Nanobody substitutions at the helix and strand face of a RelE/ParE toxin

The nanobody covers a surface where two helices lie beside a beta strand, forming a hydrophobic patch with charged and polar residues around its rim. The target is a type II toxin-antitoxin system RelE/ParE family toxin from Alphaproteobacteria. All structures and binding effects described here are computed, not measured.

Target sequence: MRRRRLVIAPEAEADLVEIEEQLLRVASSRTTNAFLGRIFAFLGGLQTASERGHRRDDIRRRLRIIGFERRLTIAFAVHEDRVDILRVFRAGRDWEAEFDEG

Starting nanobody: QVQLQESGGGLVQPGGSLRLSCAASGRTSSTYSASWFRQAPGKEREFVATAILRFGAAFYADSVQGRFTVSRDNAKNTVYLQMNSLKPEDTAVYYCAISKSAPNLFNYDYWGQGTQVTVSS

Structure prediction before any mutation:
């Protein structure tokens, strides 16, 4: 099993901050923090199981997409020794359009 | 430069509790994440718990979920691991590790020396 260094891109961190803020409007801080904890546990798991999800090289080279708890879509790229977490989208978001704007 | 020192280990009976401390000294910038790992003799080091301090979030290995809690005291620059309902299989040397940067939250910049926890009748 190959272990890869996990890197969270600035845009993905900003996505997580937005998710935190939106959750705090409708849930307790305890519930919000628990959900964020599960997200980070999942991201950490990509260090050793990086070649998961659906390949979308048609959109961007090395791009993979994976769903989390039917609530998020995580976009990441797999390189030889690194996994980059590119974006974290809420479910139902037209995330493909956000990649095509570049 | 950051130096980490664990303390609070020792011998405890099954079902007992211990609180480990990881004190950071030296010039410290903000800590992004703090994690605990453990290693028993003849076994690989394994993950125990992480605090993602920026988000107030934490997560745990399945084997300790519900029994261990990670926390921080900002005033003392110290991270804690509260270990309750200890079992013989929790016997190990426990290490703390921290990351100072958001992009590399699982790529630890500093590691402590370790503290022994022994759970035995």
């Amino acid at each position: 099993m190959r272990r890869r260094r996990l890197v969270i891109a600035p845009e993905a961190e900003a996505d997580l901050v937005e998710i935190e803020e939106q959750l705090l409007r409708v849930a307790s801080s305890r519930t919000t923090n628990a959900f964020l904890g599960r997200i980070f546990a999942f991201l950490g798991g990509l260090q050793t199981a990086s070649e998961r999800g659906h390949r979308r090289d048609d959109i961007r080279r090395r791009l993979r997409i994976i769903g989390f708890e039917r609530r998020l879509t995580i976009a990441f790229a797999v390189h030889e020794d690194r996994v980059d977490i590119l974006r974290v989208f809420r479910a139902g978001r037209d995330w493909e359009a956000e990649f095509d704007e570049g | 430069q950051v130096q980490l020192q664990e303390s609070g280990g020792g011998l405890v009976q099954p079902g007992g509790s211990l609180r480990l401390s990881c004190a950071a000294s030296g010039r410290t910038s903000s800590t992004y994440s703090a994690s605990w790992f453990r290693q028993a003799p003849g076994k690989e080091r394994e993950f125990v718990a992480t605090a993602i301090l920026r988000f107030g979030a934490a997560f745990y290995a399945d084997s300790v979920q519900g029994r261990f809690t990670v926390s921080r005291d900002n005033a003392k620059n110290t991270v804690y691991l509260q270990m309750n309902s200890l079992k013989p299989e929790d016997t190990a040397v426990y290490y703390c590790a921290i990351s100072k940067s958001a992009p590399n939250l699982f790529n630890y910049d500093y590691w402590g020396q370790g503290t022994q926890v022994t759970v035995s009748s």

Numbering is sequential along each chain, with no antibody scheme. In the binder's CDR2, I52, F55, A57 and F59 cover the helical patch around target L36 and F40, while R54 forms a salt bridge with target E20. Binder residues 103 to 107, in CDR3, follow the target strand from R5 to I8, and Y32 in CDR1 hydrogen bonds to target E13. Every substitution is in the binder, and each candidate is compared with the template, meaning the best design so far.

Candidate 1 is F55N/G56E/N104D/F106L, and its predicted affinity is much lower. In the template, binder F55 rests against target L16, V17, E20, L36 and F40, and binder F106 against target L6, G44 and Q47. The candidate cannot be placed reliably, so its contacts are unknown. A polar asparagine on the hydrophobic patch is a plausible cost, but the four substitutions cannot be separated.

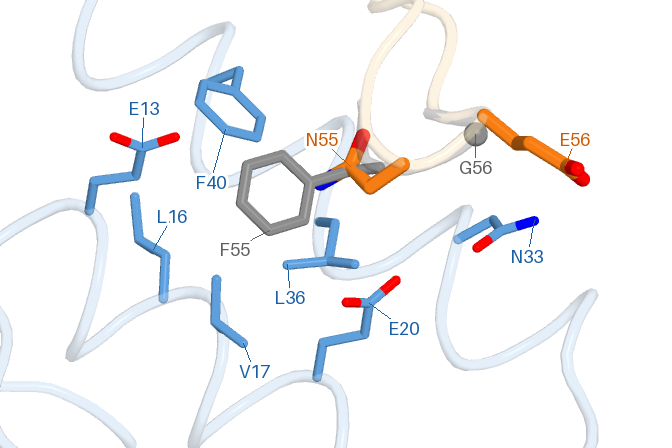
F55N/G56E overlaid on the template's pose near target L16, E20, N33 and F40, with old side chains gray, new ones orange and target residues blue. Throughout, dashed lines are the polar contacts of just the one model drawn; only those that persist from model to model count as bonds in the text.

Candidate 2, A102P, has lower predicted affinity. The CDR3 alanine only grazes target I8 and E13, and the proline makes no consistent contact. Binder Y32 also loses its hydrogen bond to target E13, and binder N107 its packing against target R5. Proline restricts the backbone, so it may shift this loop enough to disturb other contacts.

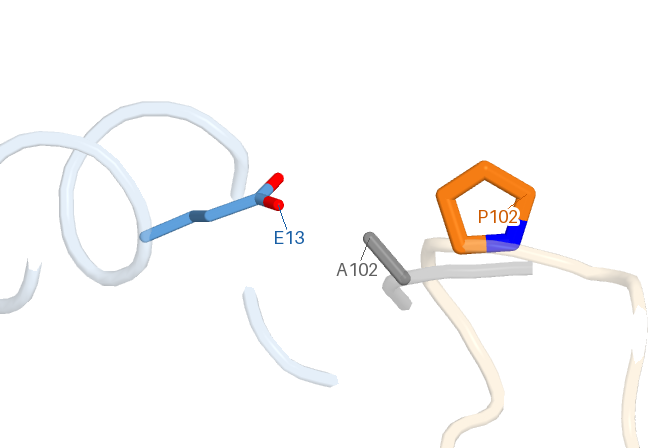
A102P beside target E13.

With Y32W/F55T/N104S/F106L, candidate 3 is far lower in predicted affinity. It replaces the side chains that hydrogen bond to target E13 and R5 and shrinks two phenylalanines that lie on the target. No dependable binding geometry emerges, and either kind of change could contribute.

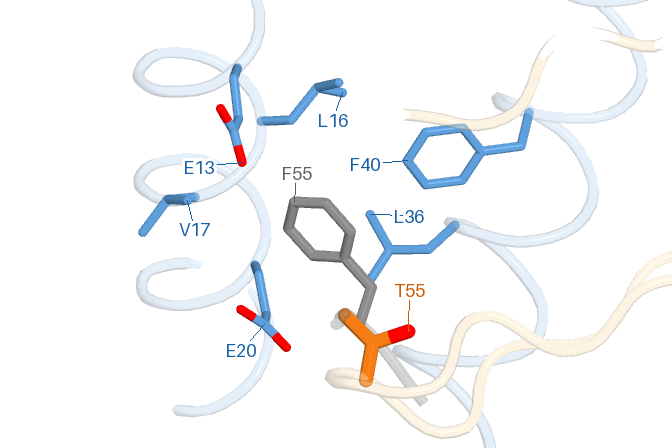
F55T overlaid on the template's pose among target L16, V17, L36 and F40.

Candidate 4 carries G56S, and predicted affinity is higher. This CDR2 position hydrogen bonds through its backbone to target N33 both before and after, so the contacts do not explain the gain. Serine is less flexible than glycine and may help hold the loop in shape. G56S enters the template.

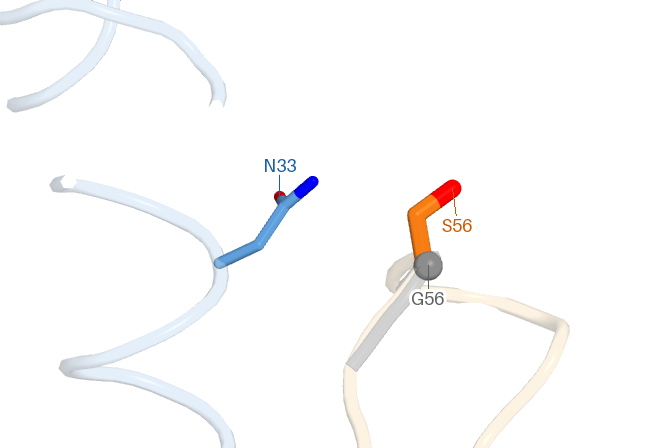
G56S beside target N33.

A58Y/F59I, candidate 5, leaves predicted affinity about the same. Isoleucine at binder position 59 touches target F40 and A41 as phenylalanine does, suggesting that a nonaromatic hydrophobic side chain can serve there. Tyrosine at 58, like alanine, only skims target G37. Neither is kept.

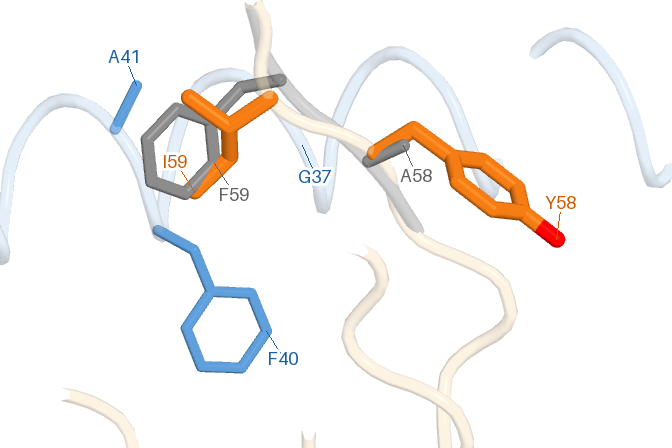
A58Y/F59I with target G37, F40 and A41.

For candidate 6, L53F/A58S, predicted affinity is higher. Binder position 53 has no lasting target contact as either residue, and position 58 still just brushes target G37. The contacts offer no explanation, though an effect on the shape of CDR2 is possible. Both substitutions join G56S in the template.

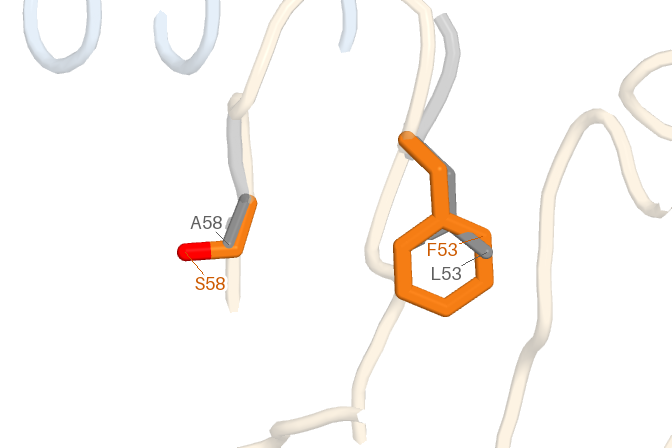
L53F/A58S, with no target residue near enough to draw.

Candidate 7 makes the single substitution I52L, and predicted affinity is much lower. Both isomers touch target F40, but the surroundings rearrange. Binder Y32 and A102 lose their packing on target E13, and binder F55 loses target E20. In exchange, binder F59 reaches target G37 and binder P103 regains a backbone hydrogen bond with target I8, present in the starting design. Isoleucine branches closer to the backbone than leucine, and that shape may set how CDR2 sits on the helices.

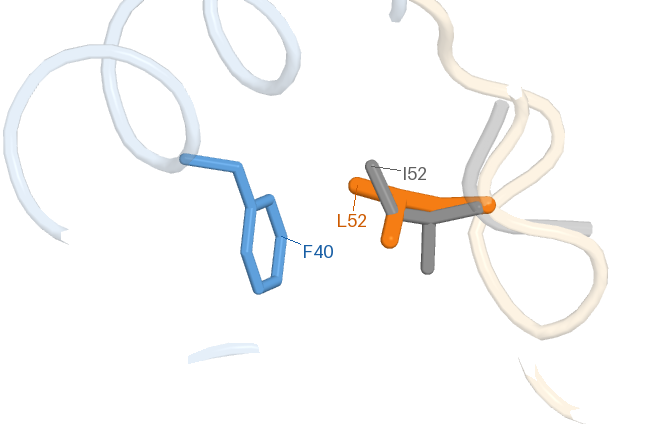
I52L beside target F40.

A102N/F106T gives candidate 8 a far lower predicted affinity. Binder N102 lacks the alanine's contact with target E13. Binder T106 keeps target L6 and Q47 and adds a hydrogen bond to the L6 backbone, but loses G44. Meanwhile binder N107 gives up its own bond to that backbone, and binder F55 moves from target E20 and L36 toward E13. The new hydrogen bond therefore seems only to replace an old one, while hydrophobic coverage shrinks.

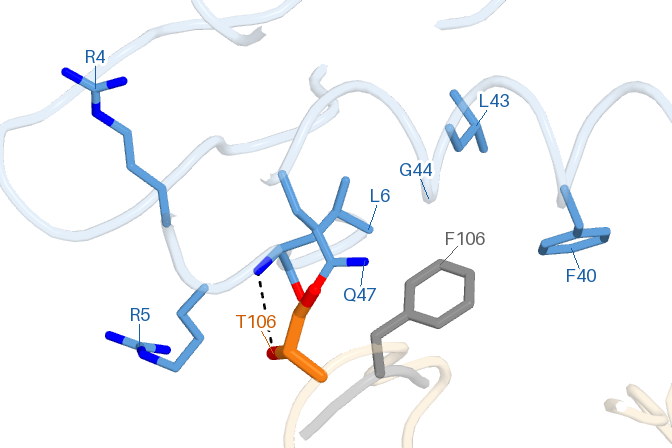
F106T with target R5, L6, F40, G44 and Q47.

Candidate 9 is F55R/N107Y, with much lower predicted affinity. Its position on the target is uncertain. Arginine brings a charge to the largely hydrophobic site of binder F55, and tyrosine may be unable to reproduce the bond from binder N107 to the target L6 backbone. Any attraction between arginine and nearby target E20 appears insufficient to rescue the pair.

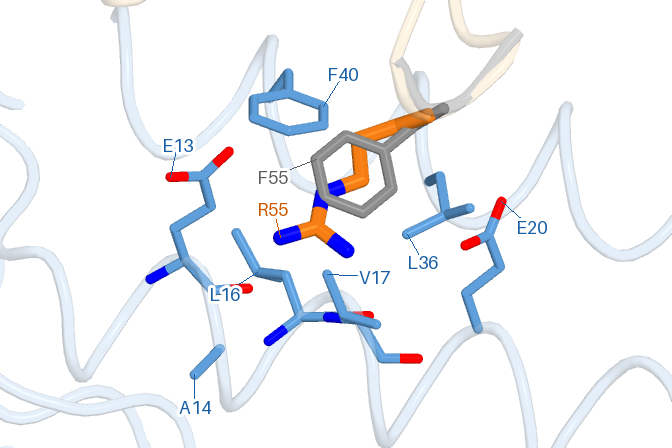
F55R overlaid on the template's pose near target E13, L16, E20 and F40.

In candidate 10, A57S/S58N, predicted affinity is much lower. Binder A57 sits against target L36 and F40 in the template, where a hydroxyl might be buried without a partner. Asparagine also adds bulk near target G37. With no trustworthy model of the complex, both explanations remain tentative.

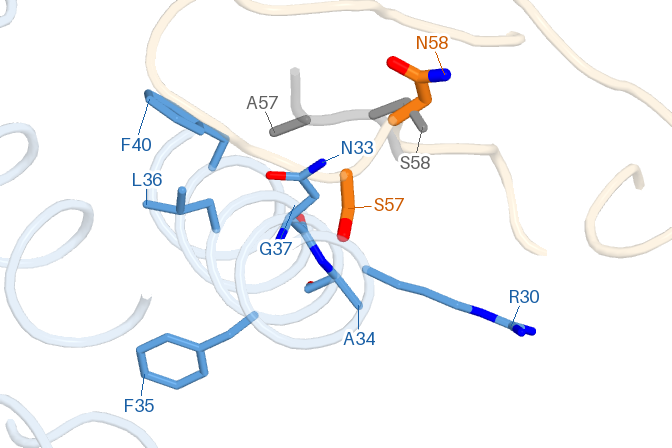
A57S/S58N overlaid on the template's pose near target N33, L36, G37 and F40.

Candidate 11 combines F55I/S58Y/F59I/F106L and comes out far lower in predicted affinity. Three interface phenylalanines become smaller aliphatic residues, and the binder finds no clear placement. Y58 and I59 are tolerated together in candidate 5, which casts suspicion on positions 55 and 106, although the template has since changed. Staying hydrophobic is apparently not enough.

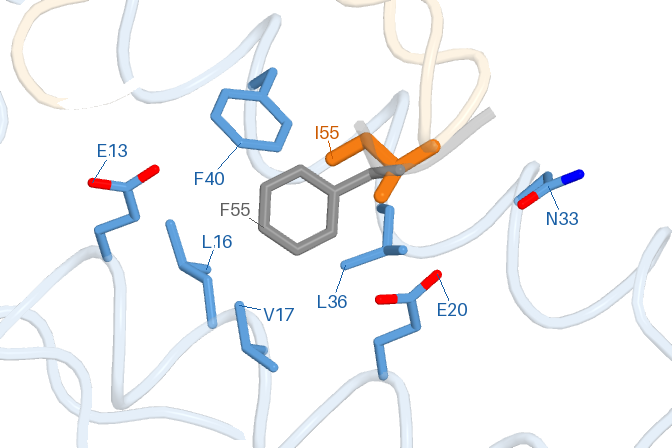
F55I among target L16, V17, E20, L36 and F40.

Candidate 12, S58D/F59R/L105K/F106M, has much lower predicted affinity. In the template, binder F59 covers target F40 and A41, and binder L105 lies against target I8 and F40. Putting positive charges at both sites probably makes this patch costly to bury, but the modelled complex is too uncertain to show it.

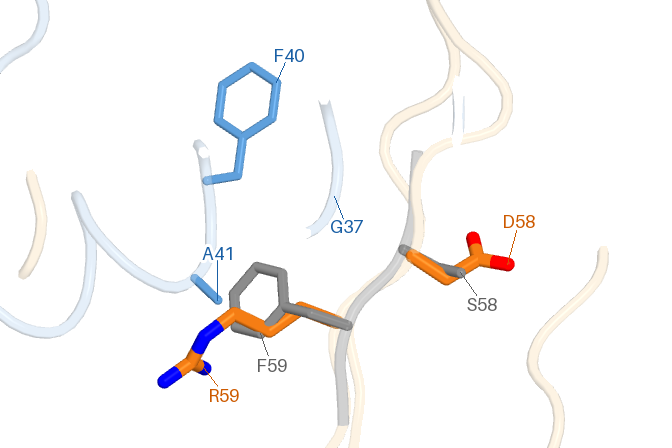
S58D/F59R overlaid on the template's pose near target G37, F40 and A41.

Candidate 13 combines F55P/S99D/A102P/P103S, and predicted affinity is higher. Binder P55 touches target L16, V17, E20, L36 and F40 just as phenylalanine does, so a compact nonpolar ring can occupy this site. In CDR3, P102 trades the alanine's contact with target E13 for packing and a backbone-to-backbone hydrogen bond with target I8. Binder S103 makes a backbone hydrogen bond to target R5, where the template's proline only grazes the strand. Position 99 has no steady contact either way.

Binder S56 and S58 also gain hydrogen bonds to target N33, and S56 gains one to target E20. Binder Y32 lets go of target E13, and the salt bridge from binder R54 to target E20 disappears. Better backbone pairing may outweigh these losses, though no single substitution can take the credit. A102P alone lowers predicted affinity in candidate 2, so its effect seems to depend on context, perhaps on whether another proline follows it. All four substitutions enter the template.

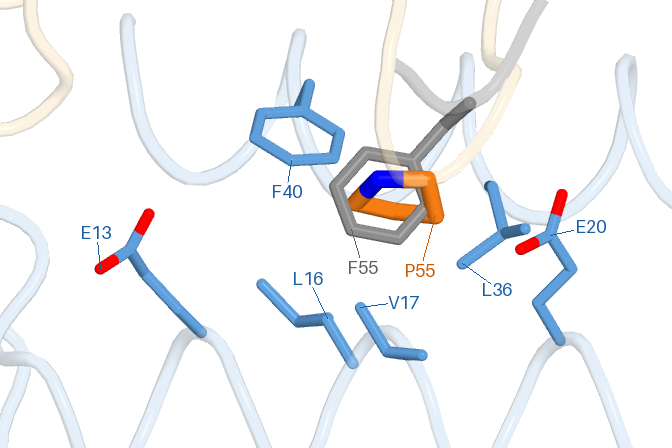
F55P among target L16, V17, E20, L36 and F40.

With S56T/A57R in candidate 14, predicted affinity is far lower. Binder S56 bonds to target E20 and N33 in the template, and threonine's extra methyl could disturb that arrangement. Arginine is a large, charged replacement for an alanine facing target L36 and F40. No reliable pose is available to distinguish these possibilities.

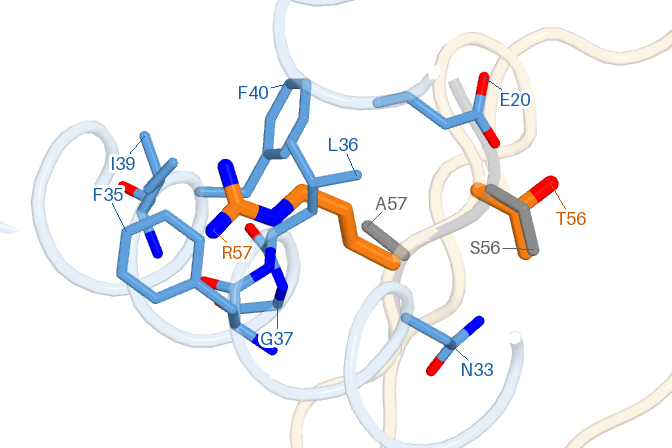
S56T/A57R overlaid on the template's pose near target E20, N33, L36 and F40.

Candidate 15 is P102R, and predicted affinity is essentially unchanged. The arginine keeps the backbone pairing with target I8, adds another hydrogen bond to it, reaches target P10 and forms a salt bridge with target E13. Binder R54 also pairs with E13. The cost of desolvating and ordering a long charged side chain may cancel these additions. The template keeps P102.

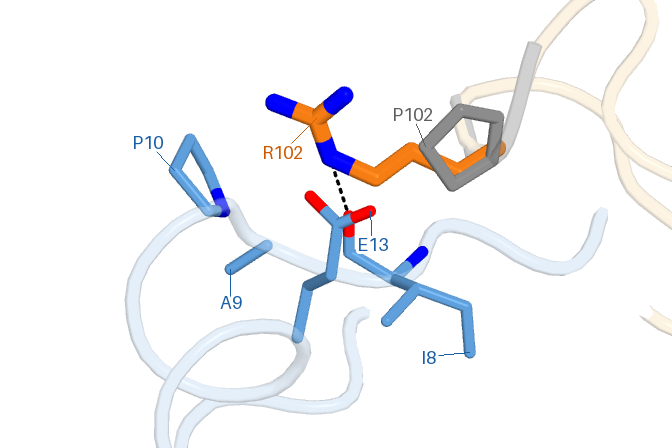
P102R with target I8, A9, P10 and E13.

S56D/F59K/S103D/N104Q gives candidate 16 a much lower predicted affinity. Lysine replaces the binder ring covering target G37, F40 and A41, and aspartate at 56 could be repelled by target E20. The other two substitutions alter residues next to target R5. The binding mode is unresolved, so the loss cannot be assigned to any one of them.

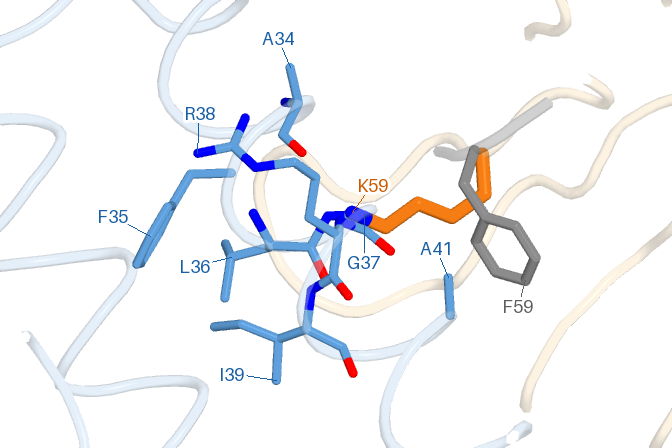
F59K overlaid on the template's pose near target A34, G37, R38 and A41.

For candidate 17, P55T/S103T, predicted affinity is much lower. Threonine at binder position 55 removes proline's backbone constraint and brings a hydroxyl to the hydrophobic patch, while at 103 it adds a branch near target R5. Either could matter, and the candidate has no convincing placement to inspect.

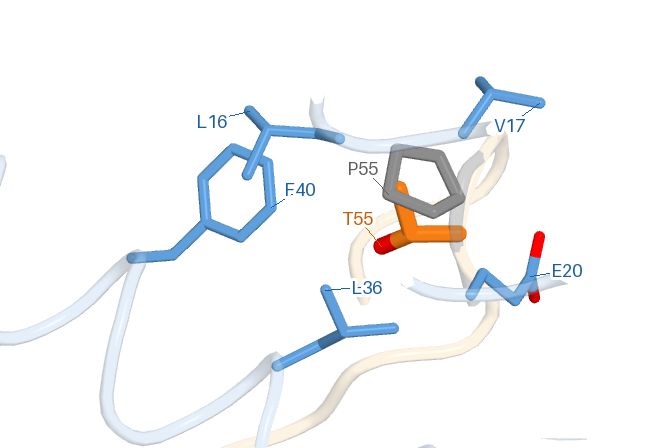
P55T overlaid on the template's pose among target L16, V17, E20, L36 and F40.

The best design is candidate 13, which carries L53F/F55P/G56S/A58S/S99D/A102P/P103S relative to the start. Its predicted affinity is much higher than the starting nanobody's, and its interface is modelled with confidence.

Final sequence: QVQLQESGGGLVQPGGSLRLSCAASGRTSSTYSASWFRQAPGKEREFVATAIFRPSASFYADSVQGRFTVSRDNAKNTVYLQMNSLKPEDTAVYYCAIDKSPSNLFNYDYWGQGTQVTVSS

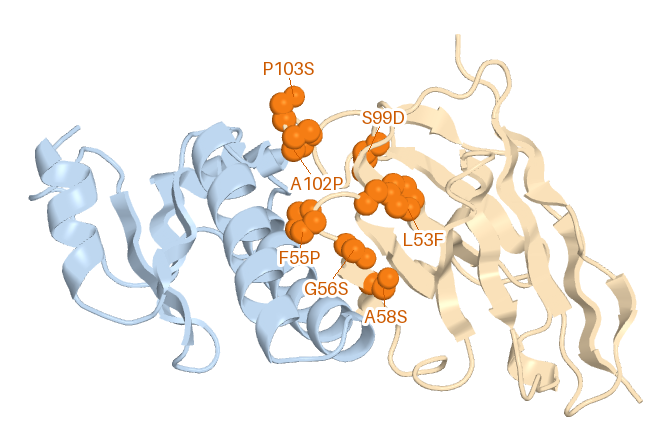
The whole final complex, with the target pale blue, the binder pale orange and side chains that differ from the start as orange spheres.

The predictions favor a closely fitted nonpolar cover over target F40 and its neighbors. On the binder, that means isoleucine at 52, proline or phenylalanine at 55, alanine at 57, phenylalanine or possibly isoleucine at 59, and leucine at 105. Phenylalanine at 106 extends the cover to target L6 and G44, although its replacements are only tested alongside other substitutions.

Around that core, they favor serines at binder positions 56 and 58, bonding to target N33, and a CDR3 whose backbone pairs with target L6 and I8 through positions 105 and 102. With serine at 103, position 102 accepts proline or arginine, and extra salt bridges to target E13 bring no clear predicted gain. The predictions argue against leucine at 52 and, on the evidence of combined substitutions, against polar or charged side chains at 55, 57, 59 and 105.